# Fitting a nanobody to the helices of ClpS

The surface at issue is a largely helical patch of ClpS, the ATP-dependent Clp protease adaptor from an Acidobacteriota bacterium. It mixes charged, polar and hydrophobic side chains, and the binder covering it is a 112-residue nanobody.

Target sequence: MSSAVVLPELGEEVFEGEEFRDEKEKLYYVILLNDEDHTYDYVIEMLVDLFGFDEGKAYDHTVEVDKKGHSRLVTLPLAQAERKRDQIHAYGADWRLERSQGAMAALVEPVE

Starting nanobody: EVQLVESGGGLVQAGGSLRLSCVASGITSGLITLAWYRQPPGNERDWVATIMVLRKKYADSVKGRFTVSRDNAKNTLYLQMNSLEPEDTATYYCWDSDRDIWGQGTLVTVSS

Modelled complex:
């Protein structure tokens, strides 16, 4: 990270905190990863439940995860993205499948 | 930014009922995962209930007695508390899980 700021201290130019720039400028993807231990219905329900998507948008993401191995769900500041990832990780197993032993996985990656 | 304001607390006899409200104002789009916590006098905050778009979850200590609900048209989260016990005495807070924003709290006192 290189948040350079010019700070005048002896009557030259002085500059100050950069805290707002770093937090406000950095956004992250929340990325859902495919697995074979969850049904389409599970993924659609989870996406509606945790992200407030309508069923059509949730279905489109579900198809994308199934066909491409992953899907970018939302773009958020780091803390919010991490909370969403954690919500996905805590959502639980798919009751429809005996082999399902836990939640799906998600990643948080910086936006370029 | 969202602001959360709880109300409805007060003094109630054991066995009684009380309904708490949490009104959200400001930028209320994206209020997806909301929760109630409580802080008994001299103790840490304890999780009570969480409401998502489709699902609700409750702490074991309140299952069957408390019901969380929401009215999206009014941007309001509710906690219906029945069969109150002295151990339910606490300051109750609502929480926007996604933004990590808390209300100011409303005091509930259950007398024996």
């Amino acid at each position: 990270m290189s948040s350079a700021v010019v700070l005048p201290e002896l009557g030259e130019e002085v500059f100050e905190g950069e805290e707002f720039r770093d937090e406000k400028e950095k956004l992250y993807y929340v990325i859902l990863l495919n697995d074979e231990d969850h049904t389409y219905d599970y993924v659609i329900e989870m996406l509606v439940d945790l992200f407030g998507f309508d069923e059509g948008k949730a279905y489109d993401h579900t198809v994308e995860v199934d066909k491409k191995g992953h899907s970018r769900l939302v773009t958020l500041p780091l803390a919010q993205a991490e909370r969403k990832r954690d919500q996905i990780h805590a959502y639980g197993a798919d009751w429809r499948l005996e082999r399902s032993q836990g939640a799906m996985a998600a990643l948080v990656e910086p936006v370029e | 930014e969202v602001q959360l304001v709880e109300s409805g607390g007060g003094l109630v006899q054991a066995g009684g009922s009380l309904r708490l409200s949490c009104v959200a104002s400001g930028i209320t789009s994206g209020l997806i995962t909301l929760a109630w916590y409580r802080q008994p006098p001299g103790n840490e905050r304890d999780w009570v209930a969480t409401i998502m778009v489709l699902r609700k979850k409750y702490a074991d200590s309140v299952k069957g007695r408390f019901t969380v609900s929401r009215d999206n048209a009014k941007n309001t989260l509710y906690l219906q508390m029945n069969s109150l016990e002295p151990e339910d005495t606490a300051t109750y807070y609502c929480w926007d899980s996604d933004r990590d924003i808390w209300g100011q709290g409303t005091l509930v006192t259950v007398s024996s």

Every structure and binding outcome here is a computed prediction, and none comes from an experiment. Residues are numbered sequentially along each chain, without an antibody numbering scheme. Each mutant is made from the best nanobody so far, the incumbent, and compared with it.

## The CDR2 and CDR3 loops

With S to T at position 97, in CDR3, predicted engagement of the target wanes. Threonine keeps the hydroxyl and adds a methyl group, but neither this mutant nor the starting design can be placed reliably on ClpS, so contacts cannot explain the loss. S97 stays.

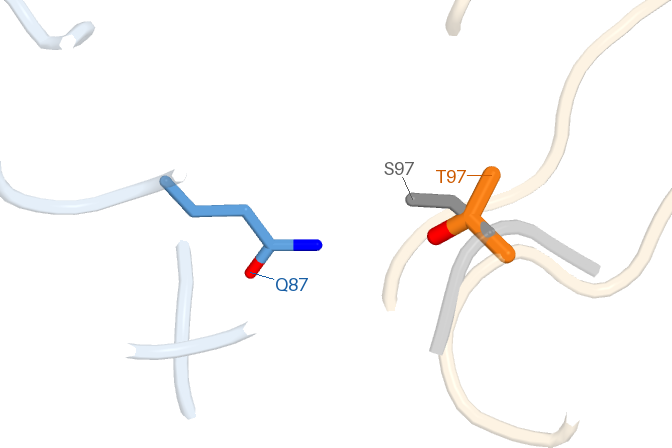
S to T at position 97 is shown with target Q87, with the old side chain gray, the new one orange and target residues blue. Only one of the repeated predictions is pictured each time, with dashes for its possible hydrogen bonds; the discussion ignores those that don't recur across predictions.

For V to L at position 53, in CDR2, computed binding is lower. Leucine is longer than valine and branches farther from the backbone. The binder's placement remains uncertain, leaving the cause open, and V53 is kept.

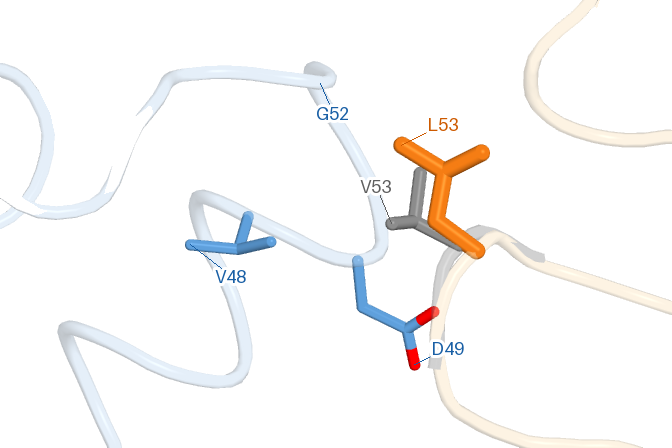
V to L at position 53 is shown with target V48, D49 and G52.

R to G at position 55, also in CDR2, is predicted to disfavor binding. The edit removes a long, positive side chain and loosens the backbone, but there is no dependable complex to show which matters. The starting design remains the incumbent.

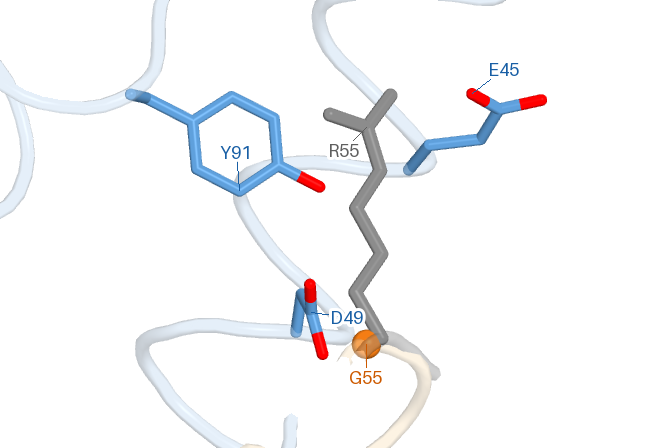
R to G at position 55 is shown with target E45, D49 and Y91.

Once L to R at position 54 and W to Q at position 95 are introduced, the modelled interaction strengthens greatly. The nanobody now has a well-defined place on ClpS. In CDR2, R54 rests against target V48, hydrogen bonds through its backbone to target D49 and forms a salt bridge with target E55. Q95, in CDR3, makes no lasting contact.

A positive side chain plausibly suits this acidic patch, but removing the bulky tryptophan could also help, so the credit cannot be divided. Both edits enter the new incumbent.

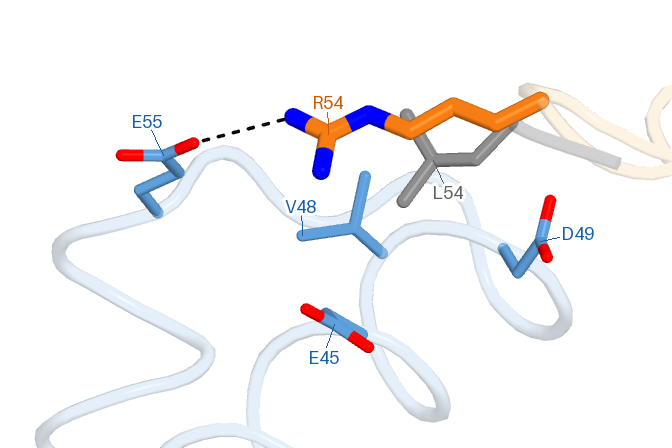
L to R at position 54 is shown with target E45, V48, D49 and E55.

## Across the target's helices

The predicted effect of T to V at position 33, in CDR1, is positive. Threonine only grazes target L50, K84 and Q87, whereas valine settles against L50 and Q87. Exchanging a hydroxyl for a methyl preserves the shape and probably suits the nonpolar leucine better. Binder I32 also gains contact with target G52, and binder M52 with target Y91. V33 is carried forward.

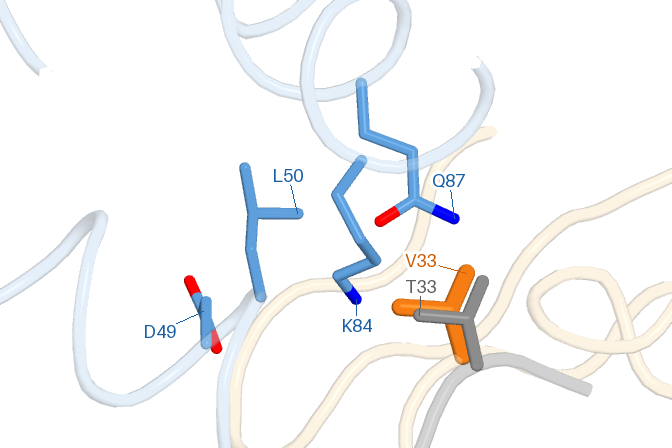
T to V at position 33 is shown with target D49, L50, K84 and Q87.

Put simply, S to D at position 97 is expected to make the binder stick more tightly. Serine merely brushes target R83 and Q87. Aspartate forms a salt bridge with R83, hydrogen bonds to it through the binder's backbone, and also hydrogen bonds to Q87.

Neighboring binder D98 gives up its backbone hydrogen bond to target R83 and its packing against target K84, but the new interactions appear to outweigh that cost. D97 joins the incumbent.

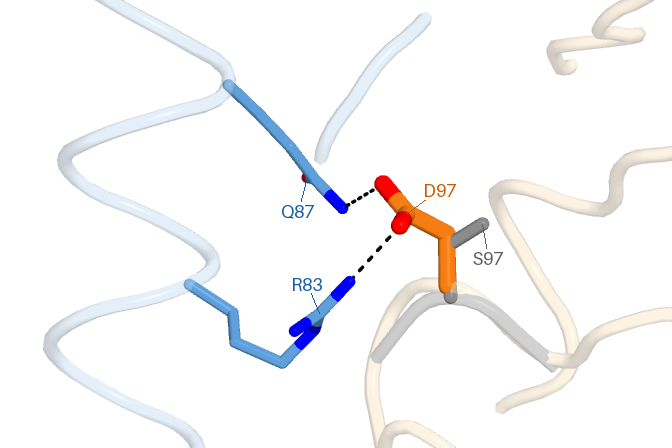
S to D at position 97 is shown with target R83 and Q87.

With M to L at position 52, in CDR2, modelled engagement wanes. Both side chains lie against target D49, L50 and Y91, but binder K57 loses its hydrogen bond to the backbone of target A90. Branched leucine may seat the loop differently from flexible methionine, even with the same partners. M52 stays.

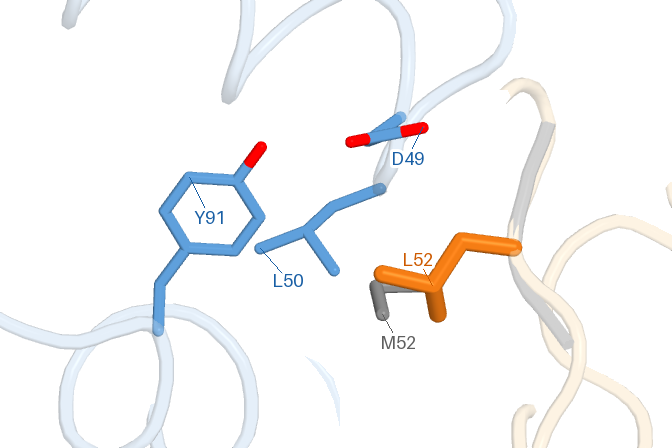
M to L at position 52 is shown with target D49, L50 and Y91.

## Charged side chains at the interface

For D to L at position 98 together with D to E at position 100, both in CDR3, predicted binding is far lower. In the incumbent, D98 forms a salt bridge with target K84 and a hydrogen bond with target Q87, while D100 leans on target R83 and pairs with its charge. The mutant can no longer be positioned reliably. Leucine cannot supply aspartate's polar interactions, though this mutant alone cannot separate the edits. Neither is kept.

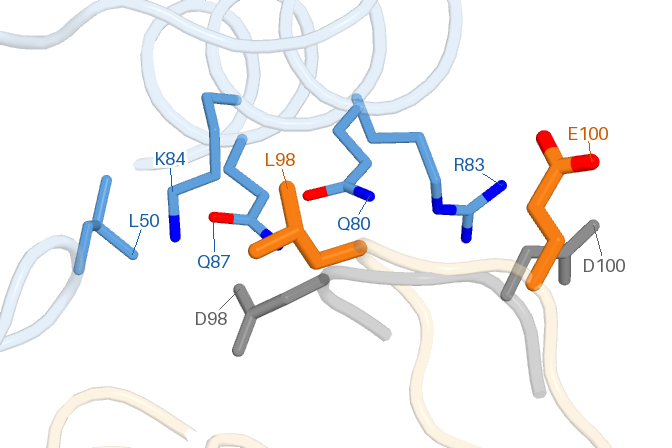
D to L at position 98 and D to E at position 100 are overlaid on the incumbent's pose, with target L50, Q80, R83, K84 and Q87.

On its own, D to E at position 100 is computed to disfavor binding. Glutamate retains both the packing and the salt bridge with target R83, so the contacts do not explain the decline. The loss is smaller than in the double mutant, suggesting that leucine at position 98 adds harm there. D100 stays.

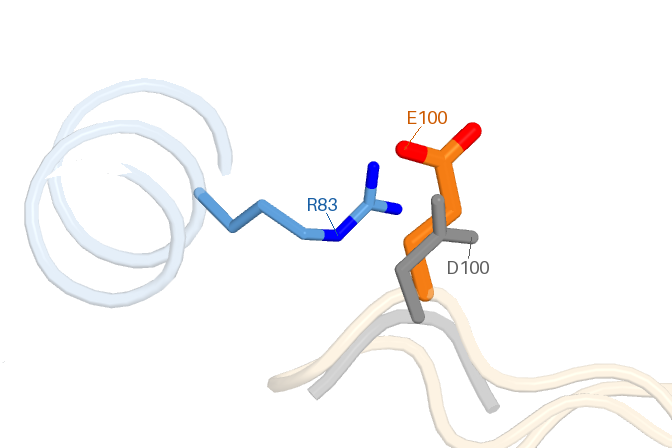
D to E at position 100 is shown with target R83.

Once R to S at position 54 and K to Y at position 57 are introduced into CDR2, the predicted interaction weakens sharply. Serine keeps the backbone hydrogen bond to target D49 and also bonds to it through the side chain, but loses the contact with target V48 and the salt bridge with target E55. Tyrosine drops lysine's bond to the backbone of target A90 and finds no stable partner.

Both edits remove a positive charge along with specific contacts, so either could be responsible. The incumbent is unchanged.

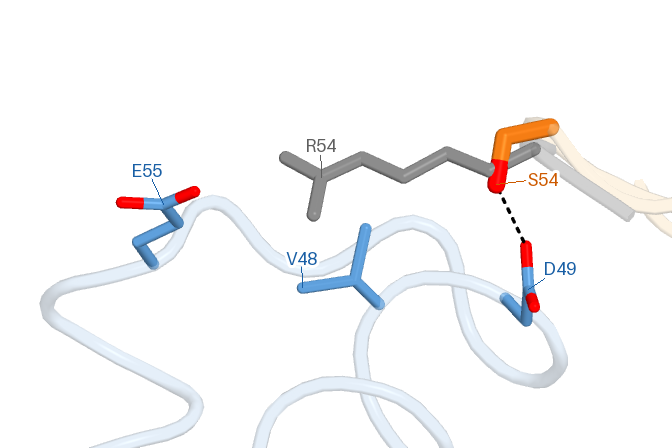
R to S at position 54 is shown with target V48, D49 and E55.

The computed effect of D to H at position 97 is strongly negative. Aspartate links CDR3 to target R83 and Q87, whereas the histidine mutant has no trustworthy placement. A bulkier, mostly neutral ring is probably a poor substitute for a small acid beside arginine. D97 is retained.

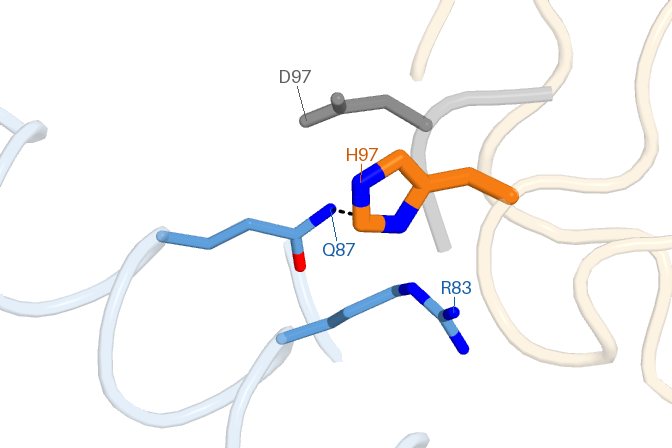
D to H at position 97 is shown with target R83 and Q87.

## Around target D49 and R83

M to W at position 52 is expected to make the binder stick far less tightly. Methionine nestles against target D49, L50 and Y91, but tryptophan keeps only D49. Binder V53 loses its backbone-to-backbone hydrogen bond with target D49, and binder K57 its bond to target A90. As with leucine, shape seems to matter more than hydrophobicity alone, and the large ring may displace CDR2. M52 stays.

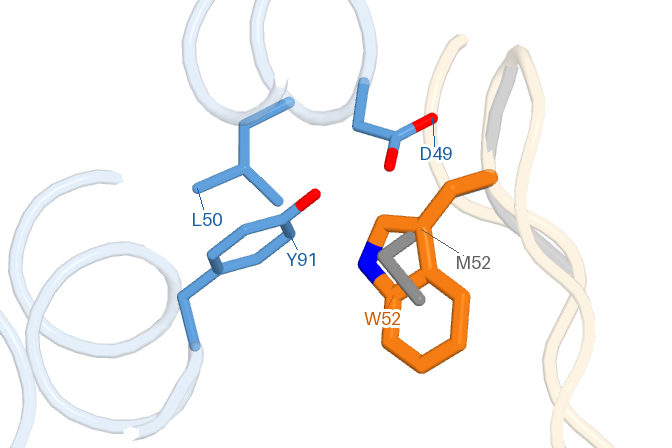
M to W at position 52 is shown with target D49, L50 and Y91.

With R to K at position 54 and D to N at position 97, predicted engagement wanes. Lysine preserves the backbone bond to target D49 and the salt bridge with target E55, but no longer rests on target V48. Asparagine preserves the hydrogen bonds to target R83 and Q87 but, being neutral, loses the salt bridge. Either omission could account for the decline, and neither edit is adopted.

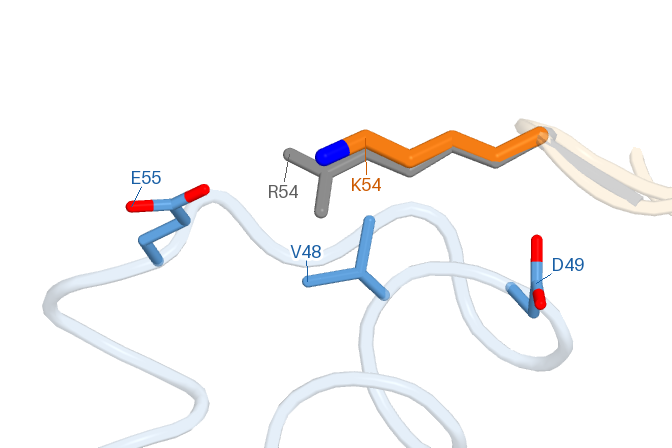
R to K at position 54 is shown with target V48, D49 and E55.

For I to P at position 32, in CDR1, combined with V to L at position 53, modelled binding is much lower. Proline touches target L50, F51 and G52, as isoleucine does. Leucine keeps valine's contacts with target V48 and D49, including the backbone bond, and adds G52. Binder L31 also gains contact with target L76 and K84.

These contacts do not explain the loss. Proline may strain CDR1, and the same leucine edit is unfavorable in the starting design, but their shares here are unknown. Both are discarded.

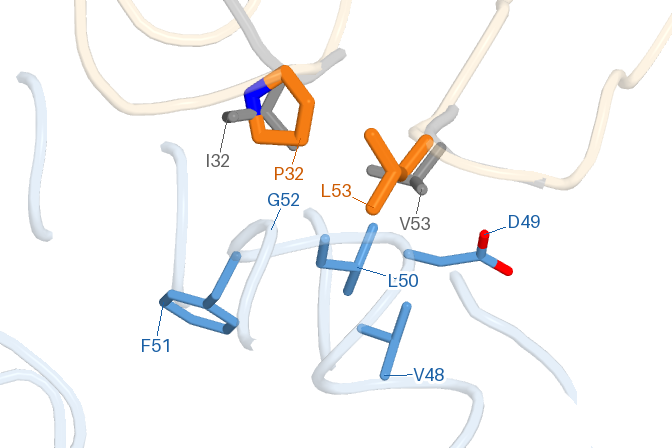
I to P at position 32 and V to L at position 53 are shown with target V48, D49, L50, F51 and G52.

D to A at position 98 with R to Q at position 99, both in CDR3, is predicted to disfavor binding strongly. Alanine only skims target Q80, R83, K84 and Q87, forfeiting aspartate's salt bridge and hydrogen bond. Glutamine lies against target Q80 as arginine does, while binder D97 loses its salt bridge with target R83. Disruption of this charged network is a likely cause, although neither edit is isolated. The incumbent stands.

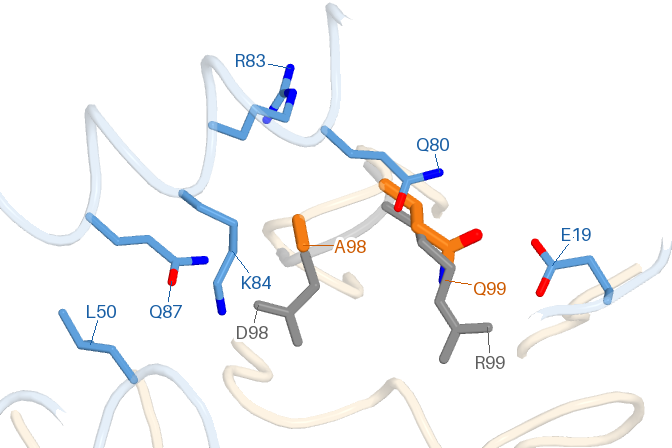
D to A at position 98 and R to Q at position 99 are shown with target E19, L50, Q80, R83, K84 and Q87.

Once V to P at position 33 and Q to L at position 95 are introduced, the computed interaction weakens greatly. In the incumbent, V33 sits against target L50 and Q87, and Q95 just reaches target R83. The mutant has no dependable position on ClpS. Proline may distort CDR1, or a nonpolar residue may be unwelcome at the base of CDR3. Neither edit is kept.

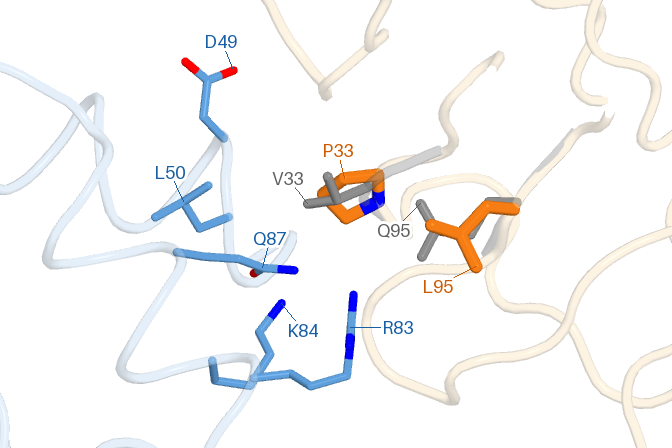
V to P at position 33 and Q to L at position 95 are overlaid on the incumbent's pose, with target D49, L50, R83, K84 and Q87.

## The whole interface

The best design carries T to V at position 33, L to R at position 54, W to Q at position 95 and S to D at position 97. It is predicted to bind far better than the start, through a confidently modelled interface.

Final nanobody: EVQLVESGGGLVQAGGSLRLSCVASGITSGLIVLAWYRQPPGNERDWVATIMVRRKKYADSVKGRFTVSRDNAKNTLYLQMNSLEPEDTATYYCQDDDRDIWGQGTLVTVSS

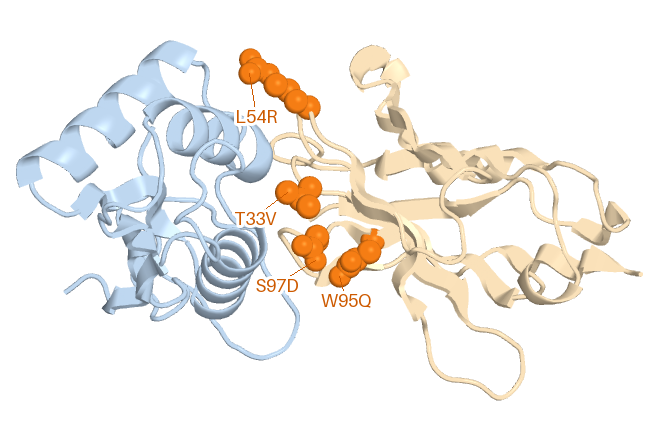
The final complex shows ClpS in pale blue and the nanobody in pale orange, with side chains that differ from the start as orange spheres.

The predictions favor a binder that combines nonpolar packing with complementary charges. Binder I32, V33 and a flexible M52 cover target L50 and its neighbors, while V53 pairs its backbone with that of target D49. CDR2 is best served by long, positive side chains: R54 for target V48 and E55, R55 for target D49 and Y91, and K57 for the backbone of target A90. In CDR3, short acids at positions 97, 98 and 100 suit target R83, K84 and Q87, with binder R99 resting on target Q80.

The predictions argue against branched or bulky replacements at position 52, leucine at 53, stripping charge from CDR2 or CDR3, and lengthening the acid at 100. Prolines in CDR1 also look risky, though they appear only alongside other edits.